Designing a minibinder against endo alpha-1,4 polygalactosaminidase

The target is endo alpha-1,4 polygalactosaminidase from Actinomycetes.

Target sequence: MRVGRSAVEADNPDSYTRSGGRLTESQALAFATLLTARAHRSGLAIGQKNGADLAAAGKRTVGFDFAVVEECQVYDECAAYTDVYGRQVYEIEYTDNGRSAYAEACAAQGRSISVTLRDRDVVPRGAAGYVNRHC

Starting binder sequence: GPAFMVFEFDDDNHTVVVSLPPGFDDESLEELEEILEEFDDEPPSVSWKVSKDDDDLTITFEFRDDDDS

Folding the sequences together gives this model.
């Protein structure tokens, strides 16, 4: 459900046409940079969730403090984040990818970063199918 | 401990999802809306919604493009 919508348009007589492209990486980084500035003014940390290709710019240009990353072991992307964020990477692996992916993630980076195993549906604690392990 | 925001860019859906710490107040939400106005100098329409699930508060920003392909 949408709560609201906001569009600010300066002197553009055909704004919907100029806004006809998809959100670009450049636009996403610009938006993220404004958010990080606001978060930091409020004393909040702000991190990226996923986006391996954006990690270098995310840390260095946008100013993200950490990365939450899903299935980086499965996709062989964990180094893309750890090379940039060091220990401030929070890895989540999922049970439906098999037991070896999590075990391999723990062996490869579990001593340096947080590695968590969750059920794919991320059900609440106490619900059937709940899994939450960490190495 | 410190409160966190988490930014997720979903290129496939042209969305940004921001997870907010519990207790993120209305004044701070107004400042986020100001960020959207500043960002939206040239870009497409932006819609957003606030979702609350237990103590989790998220804002989803959707950057709409009526002319894709």
């Amino acid at each position: 459900m949408r709560v609201g919508r906001s569009a600010v348009e300066a002197d553009n007589p055909d704004s919907y046409t100029r806004s006809g492209g998809r959100l670009t990486e450049s636009q996403a980084l610009a938006f993220a940079t404004l958010l990080t500035a606001r978060a930091h003014r409020s004393g909040l940390a702000i991190g990226q969730k996923n986006g391996a290709d954006l990690a270098a710019a995310g840390k260095r240009t946008v100013g993200f403090d950490f990365a939450v990353v899903e299935e980086c072991q499965v996709y062989d992307e964990c180094a893309a984040y750890t090379d940039v964020y060091g220990r401030q990477v929070y890895e989540i692996e999922y049970t439906d990818n098999g037991r070896s992916a999590y075990a391999e993630a723990c062996a490869a980076q579990g001593r340096s970063i947080s590695v968590t195993l969750r059920d794919r549906d991320v059900v609440p604690r106490g619900a059937a199918g709940y899994v939450n392990r960490h190495c | 401990g410190p409160a966190f925001m988490v930014f997720e860019f979903d290129d496939d859906n042209h969305t940004v999802v921001v997870s907010l710490p519990p207790g993120f107040d209305d004044e701070s939400l107004e400042e986020l809306e100001e960020i959207l106005e500043e960002f939206d100098d040239e870009p497409p329409s932006v819609s957003w919604k606030v979702s609350k699930d237990d103590d989790d508060l998220t804002i989803t920003f959707e950057f709409r493009d009526d002319d894709d392909s």

Every structure and every change in binding described here is a computed prediction, not a measurement.

The first design makes M5L and V6E in the binder's first strand. M5 touches target A39, L44 and I46, while V6 rests against target K49 and F66. Predicted affinity falls, so the starting binder remains the current lead. No reliable bound structure emerges. A charge beside the target's aromatic F66 may be costly, but neither substitution is tested alone.

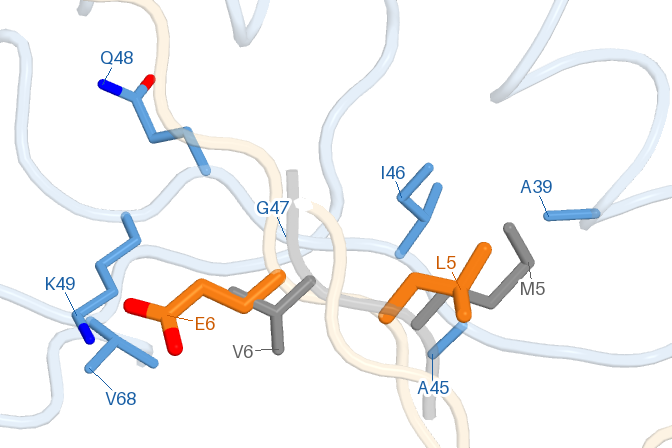
M5L and V6E overlaid on the earlier pose near target A39, I46 and K49, with old side chains gray, new ones orange and target residues blue. In every panel, a dashed line is a polar contact in that particular model; the text goes by what most predictions agree on, which may be fewer bonds.

Next come E42Q and D65E. Binder E42, in the helix, forms a salt bridge with target R18, and loop residue D65 touches target G21. Computed binding goes down, and the binder's placement becomes uncertain. Glutamine lacks the charge for that salt bridge, which may contribute.

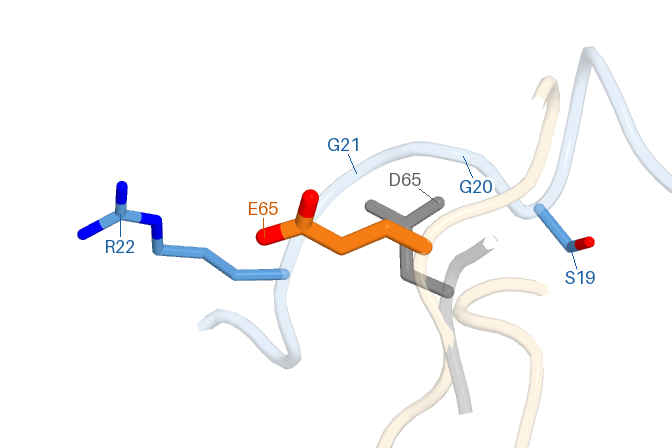
D65E overlaid on the earlier pose, beside target S19, G20, G21 and R22.

Another design combines F4S, F39M, F63Y and D65S. Binder F4 touches target A45 and F66, F39 and F63 both meet target F31 among other residues, and D65 contacts target G21. Predicted affinity drops. With no trustworthy complex to inspect, lost aromatic packing is only a plausible explanation.

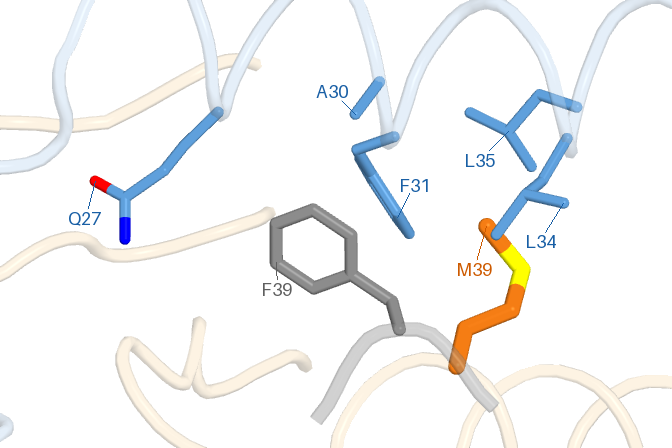
F39M overlaid on the earlier pose, near target Q27, A30, F31 and L34.

I35Y and E38K both alter the binder's helix. I35 sits among target F31, L34, L35 and R38, while E38 grazes target L34. The result is lower computed binding and no dependable pose. Tyrosine might crowd this patch, or lysine might be repelled by target R38.

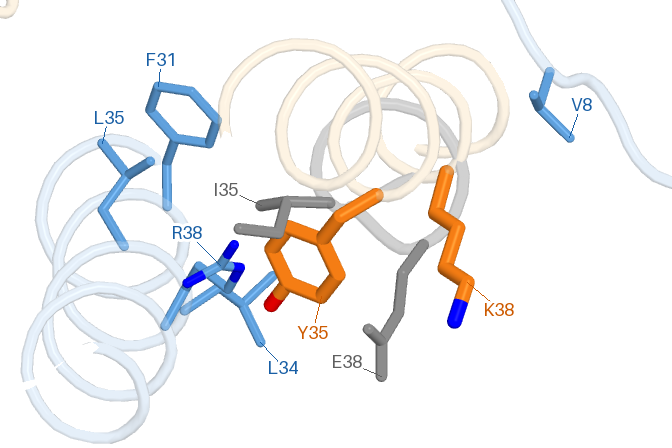
I35Y and E38K overlaid on the earlier pose, near target F31, L34, L35 and R38.

The next pair is E8L and F63L. Binder E8 makes a salt bridge with target K49, and F63 lies against target L23 and F31. Predicted affinity falls, and the bound arrangement is unresolved. Leucine offers neither a charge nor a ring, so either loss could matter.

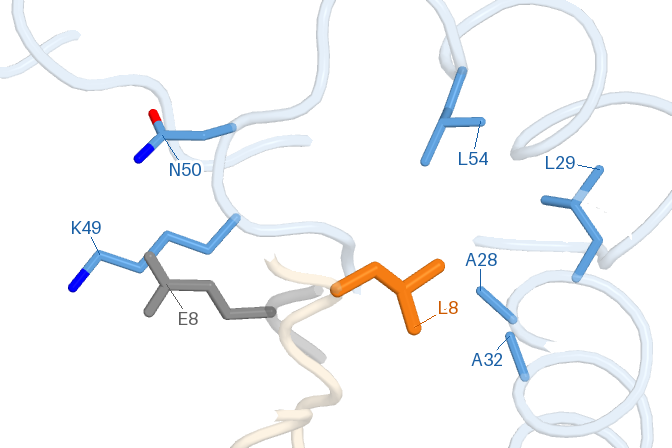
E8L overlaid on the earlier pose, near target K49, N50 and L54.

L32A and F61I shrink two hydrophobic binder residues. L32 brushes target L35 and R38, and F61 contacts target F31. Computed binding goes down, leaving the starting binder as the current lead. The variant cannot be placed with confidence, though smaller side chains could loosen either the interface or the binder's own fold.

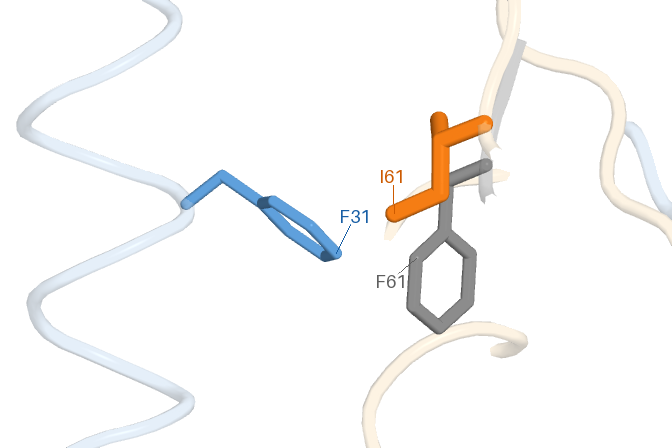
F61I overlaid on the earlier pose, beside target F31.

M5L returns, now with D11F, H14D and F39V. Binder M5 touches target A39, L44 and I46, D11 only skims target L23, H14 meets target R22, and F39 covers target Q27, A30, F31 and L34. Predicted affinity rises, and all four substitutions enter the current lead.

In a shifted pose, binder F11 lies across target L23, E25, A28 and L54, and D14 hydrogen bonds to the backbone of target R22 and L23. Binder L5 keeps the backbone pairing with target A45 and G47, while V39 has no steady partner. The new hydrophobic contact and hydrogen bonds probably outweigh the lost packing, although no single substitution can take the credit. Leucine is evidently tolerable at position 5 here, which casts suspicion on V6E in the first design.

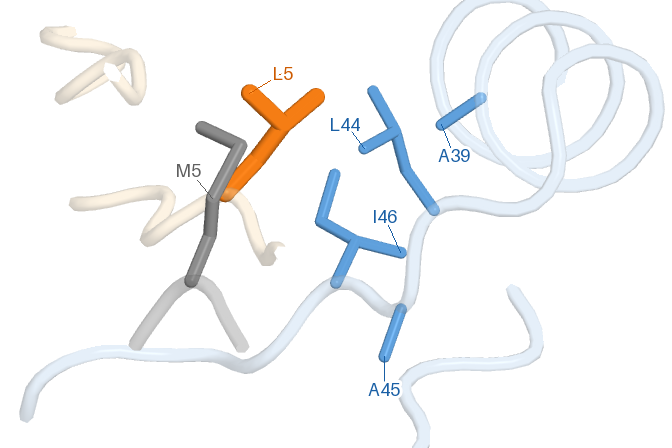
M5L beside target A39, L44, A45 and I46.

S28D and E31Q follow in the binder's helix. S28 now has no steady target contact, and E31 barely reaches target R38. Computed binding is about unchanged, so the current lead stays. The pose shifts, but D28 remains free and Q31 still only grazes target R38, suggesting that neither position contributes much in this arrangement.

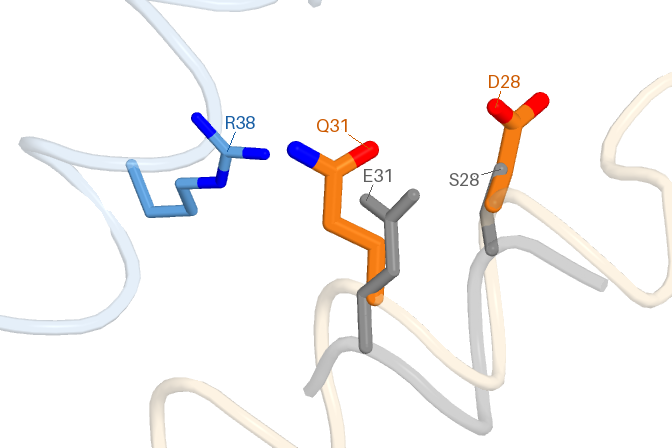
E31Q and S28D with target R38, the old binder overlaid on the new pose.

The next design makes L32Q and F61Q. Binder L32 lightly touches target L35, while F61 rests on target L23 and F31. Predicted affinity falls. The binder moves, with Q32 brushing target L44 and Q61 touching target L23 and hydrogen bonding to target Q27. That bond may be poor compensation for losing the contact with target F31, consistent with the earlier decline when F61 was replaced.

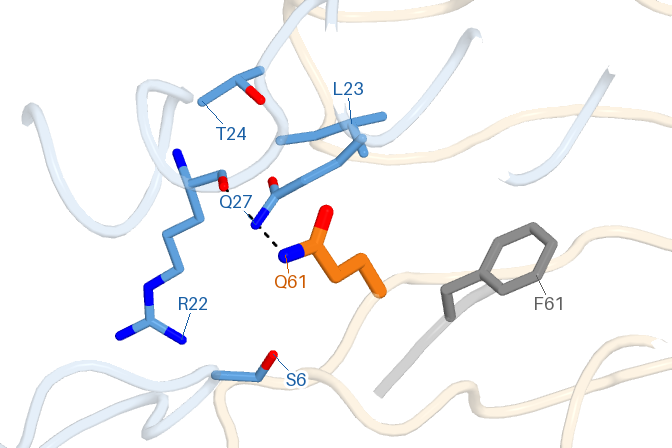
F61Q near target R22, L23 and Q27, the old binder overlaid on the new pose.

P22G and K49R change a binder loop and its third strand, where neither old residue steadily contacts the target. Computed binding goes up, and both are carried forward. The new residues have no steady contacts either, but the pose shifts: binder E34 gains a salt bridge with target R38, and binder I35 meets target F31. Any benefit seems indirect, perhaps arising from how the helix is positioned.

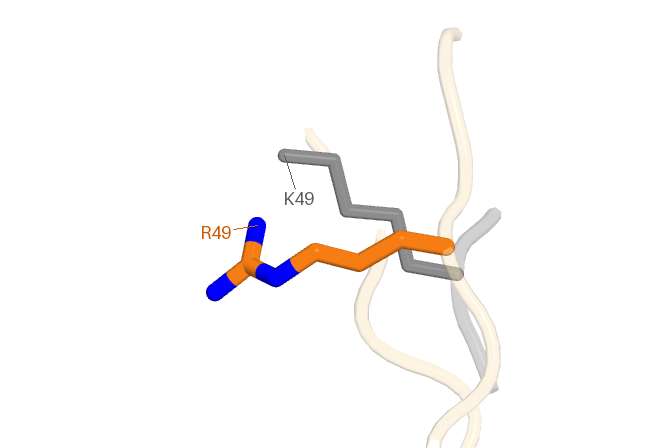
Binder K49R, the old binder overlaid on the new pose, with no target residue close enough to draw.

Next are G1S and F7Y. Binder G1 has no steady partner, whereas F7 nestles among target F31, A32, L35 and F64 and pairs its backbone with target G47 and K49. Predicted affinity falls sharply. Y7 keeps the pairing and hydrogen bonds to target T36, but it loses target F31, and in the shifted pose binder F9 loses target L29. Fitting a hydroxyl into this hydrophobic pocket may be costly in this arrangement, though G1S is not ruled out.

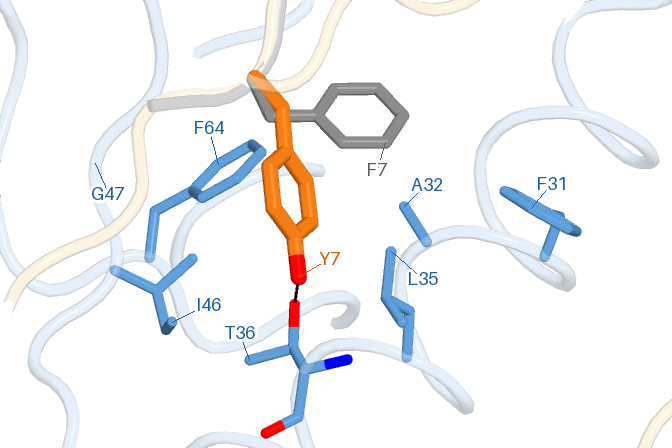
F7Y among target F31, A32, L35, T36, I46 and F64.

V18A is then paired with F63Y. Binder V18 touches target L35, and F63 contacts target R22, L23 and Q27. Computed binding goes far down. Y63 hydrogen bonds to target Q27 and the backbone of target R22 and L23, but A18 loses its contact, and binder F7 and V16 come away from target F31 as the pose shifts. The added polar bonds apparently fail to repay the lost hydrophobic packing.

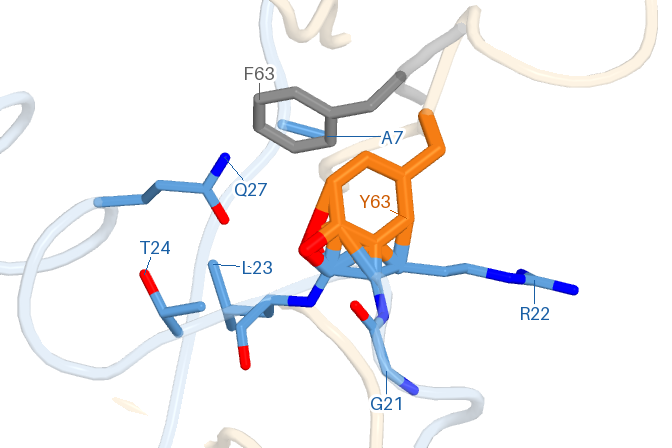
F63Y near target G21, R22, L23 and Q27, the old binder overlaid on the new pose.

Another design makes V6P and D65N. Binder V6 lies against target K49 and F66, and D65 just reaches target R18. A large fall in predicted affinity follows, with no reliable complex, and the current lead is unchanged. Proline is the likelier cause: it lacks a backbone NH and tends to distort strands, and here it sits between the binder's L5 and F7, both paired with the target's backbone.

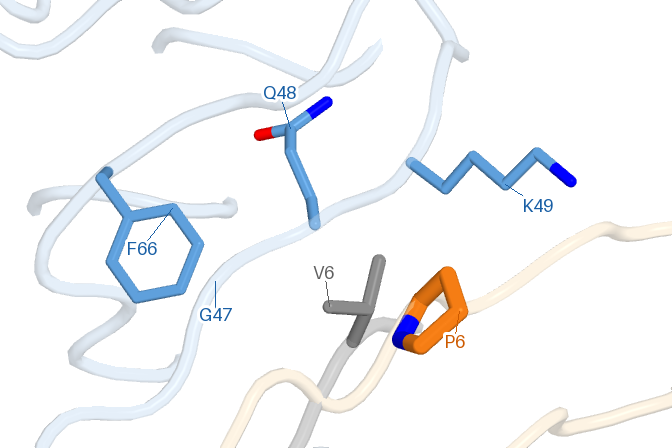
V6P beside target G47, Q48, K49 and F66.

P43T and D65P remove one loop proline and add another. Binder P43 has no steady target contact, and D65 grazes target R18. Predicted affinity rises, and both join the current lead. T43 now touches target F31, and P65 touches target G21. The pose shifts, bringing binder F7 against target I46 while some other contacts lapse, including binder V18 with target L35. Altered loop shapes may seat the binder better, though the two effects cannot be separated.

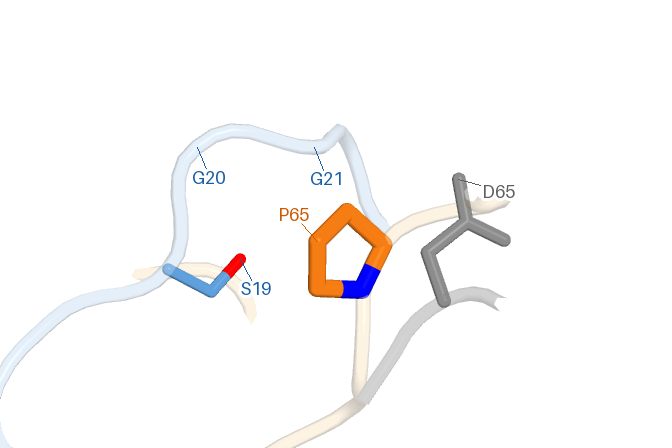
D65P beside target S19, G20 and G21, the old binder overlaid on the new pose.

E31A comes with D68N. Binder E31 now rests on target S42, while D68 has no steady partner. Up goes computed binding, and both substitutions are kept. A31 touches target L44, and N68 stays free. Elsewhere, binder F24 meets target R5 and binder V50 pairs its backbone with target A10, although binder R64 loses target Y16. A small nonpolar side chain plausibly suits the target's leucine better than glutamate does, but E31A is not tested alone.

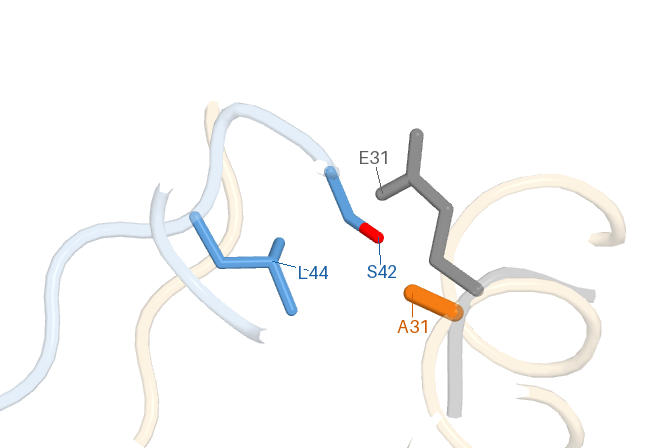
E31A beside target S42 and L44.

F7Y appears again, this time with F4V. Binder F4 touches target A45 and F66, and F7 sits among target F31, A32, L35, I46 and F64. Predicted affinity holds roughly level, and neither substitution is kept. Both new residues retain those contacts, and Y7 adds hydrogen bonds to the backbone of target A28 and A32. Unlike the earlier tyrosine, it stays against target F31, so tolerance for the hydroxyl may depend on the pose and the surrounding sequence.

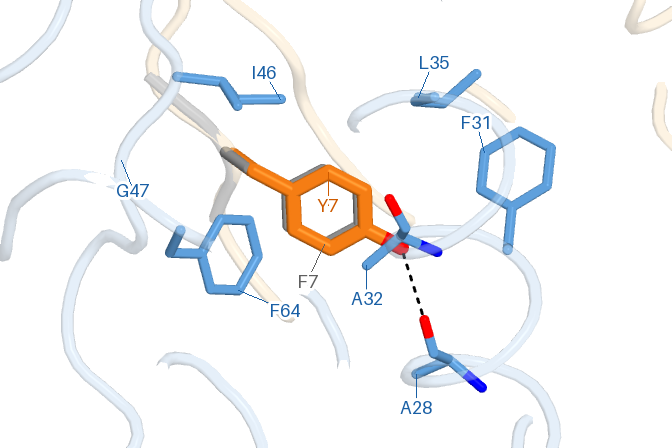
F7Y among target A28, F31, A32, L35 and F64, the old binder overlaid on the new pose.

The best design overall carries M5L, D11F, H14D, P22G, E31A, F39V, P43T, K49R, D65P and D68N. Its predicted affinity is far above that of the starting binder, and its interface is modelled with confidence.

Final binder sequence: GPAFLVFEFDFDNDTVVVSLPGGFDDESLEALEEILEEVDDETPSVSWRVSKDDDDLTITFEFRPDDNS

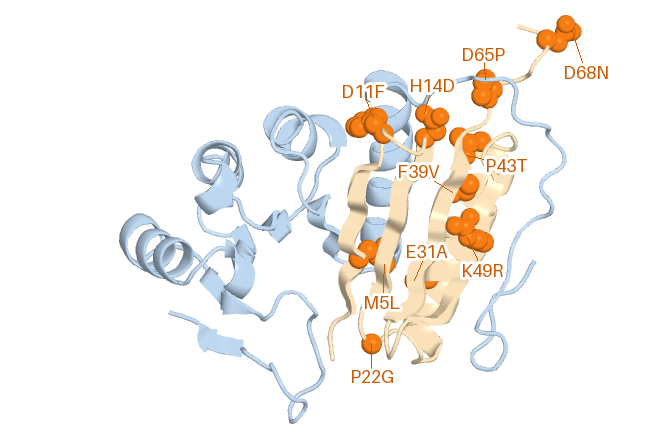
The whole final complex, with the target pale blue, the binder pale orange and side chains that differ from the start as orange spheres.

The predictions favor a binder whose first strand pairs with target A45, G47 and K49 through the backbone of positions 5 and 7. Along that strand, they favor nonpolar residues at 4 to 6, phenylalanine at 7 for the hydrophobic pocket, and glutamate at 8 opposite target K49. Beyond it, the best design places phenylalanines at 9 and 11 against target A28 and L54, and aspartate at 14 against the backbone of target L23. Binder V16, F61 and F63 cover target F31, while the helix offers alanine at 31 to target L44 and glutamates at 34 and 38 to target R38. Binder W48 and V50 add backbone bonds to target N12 and A10.

Because substitutions came in groups, the warnings are inferences. The predictions disfavor proline or glutamate at binder position 6, and trading hydrophobic packing around target F31 for extra hydrogen bonds at binder positions 61 and 63. Tyrosine at 7 appears at best neutral.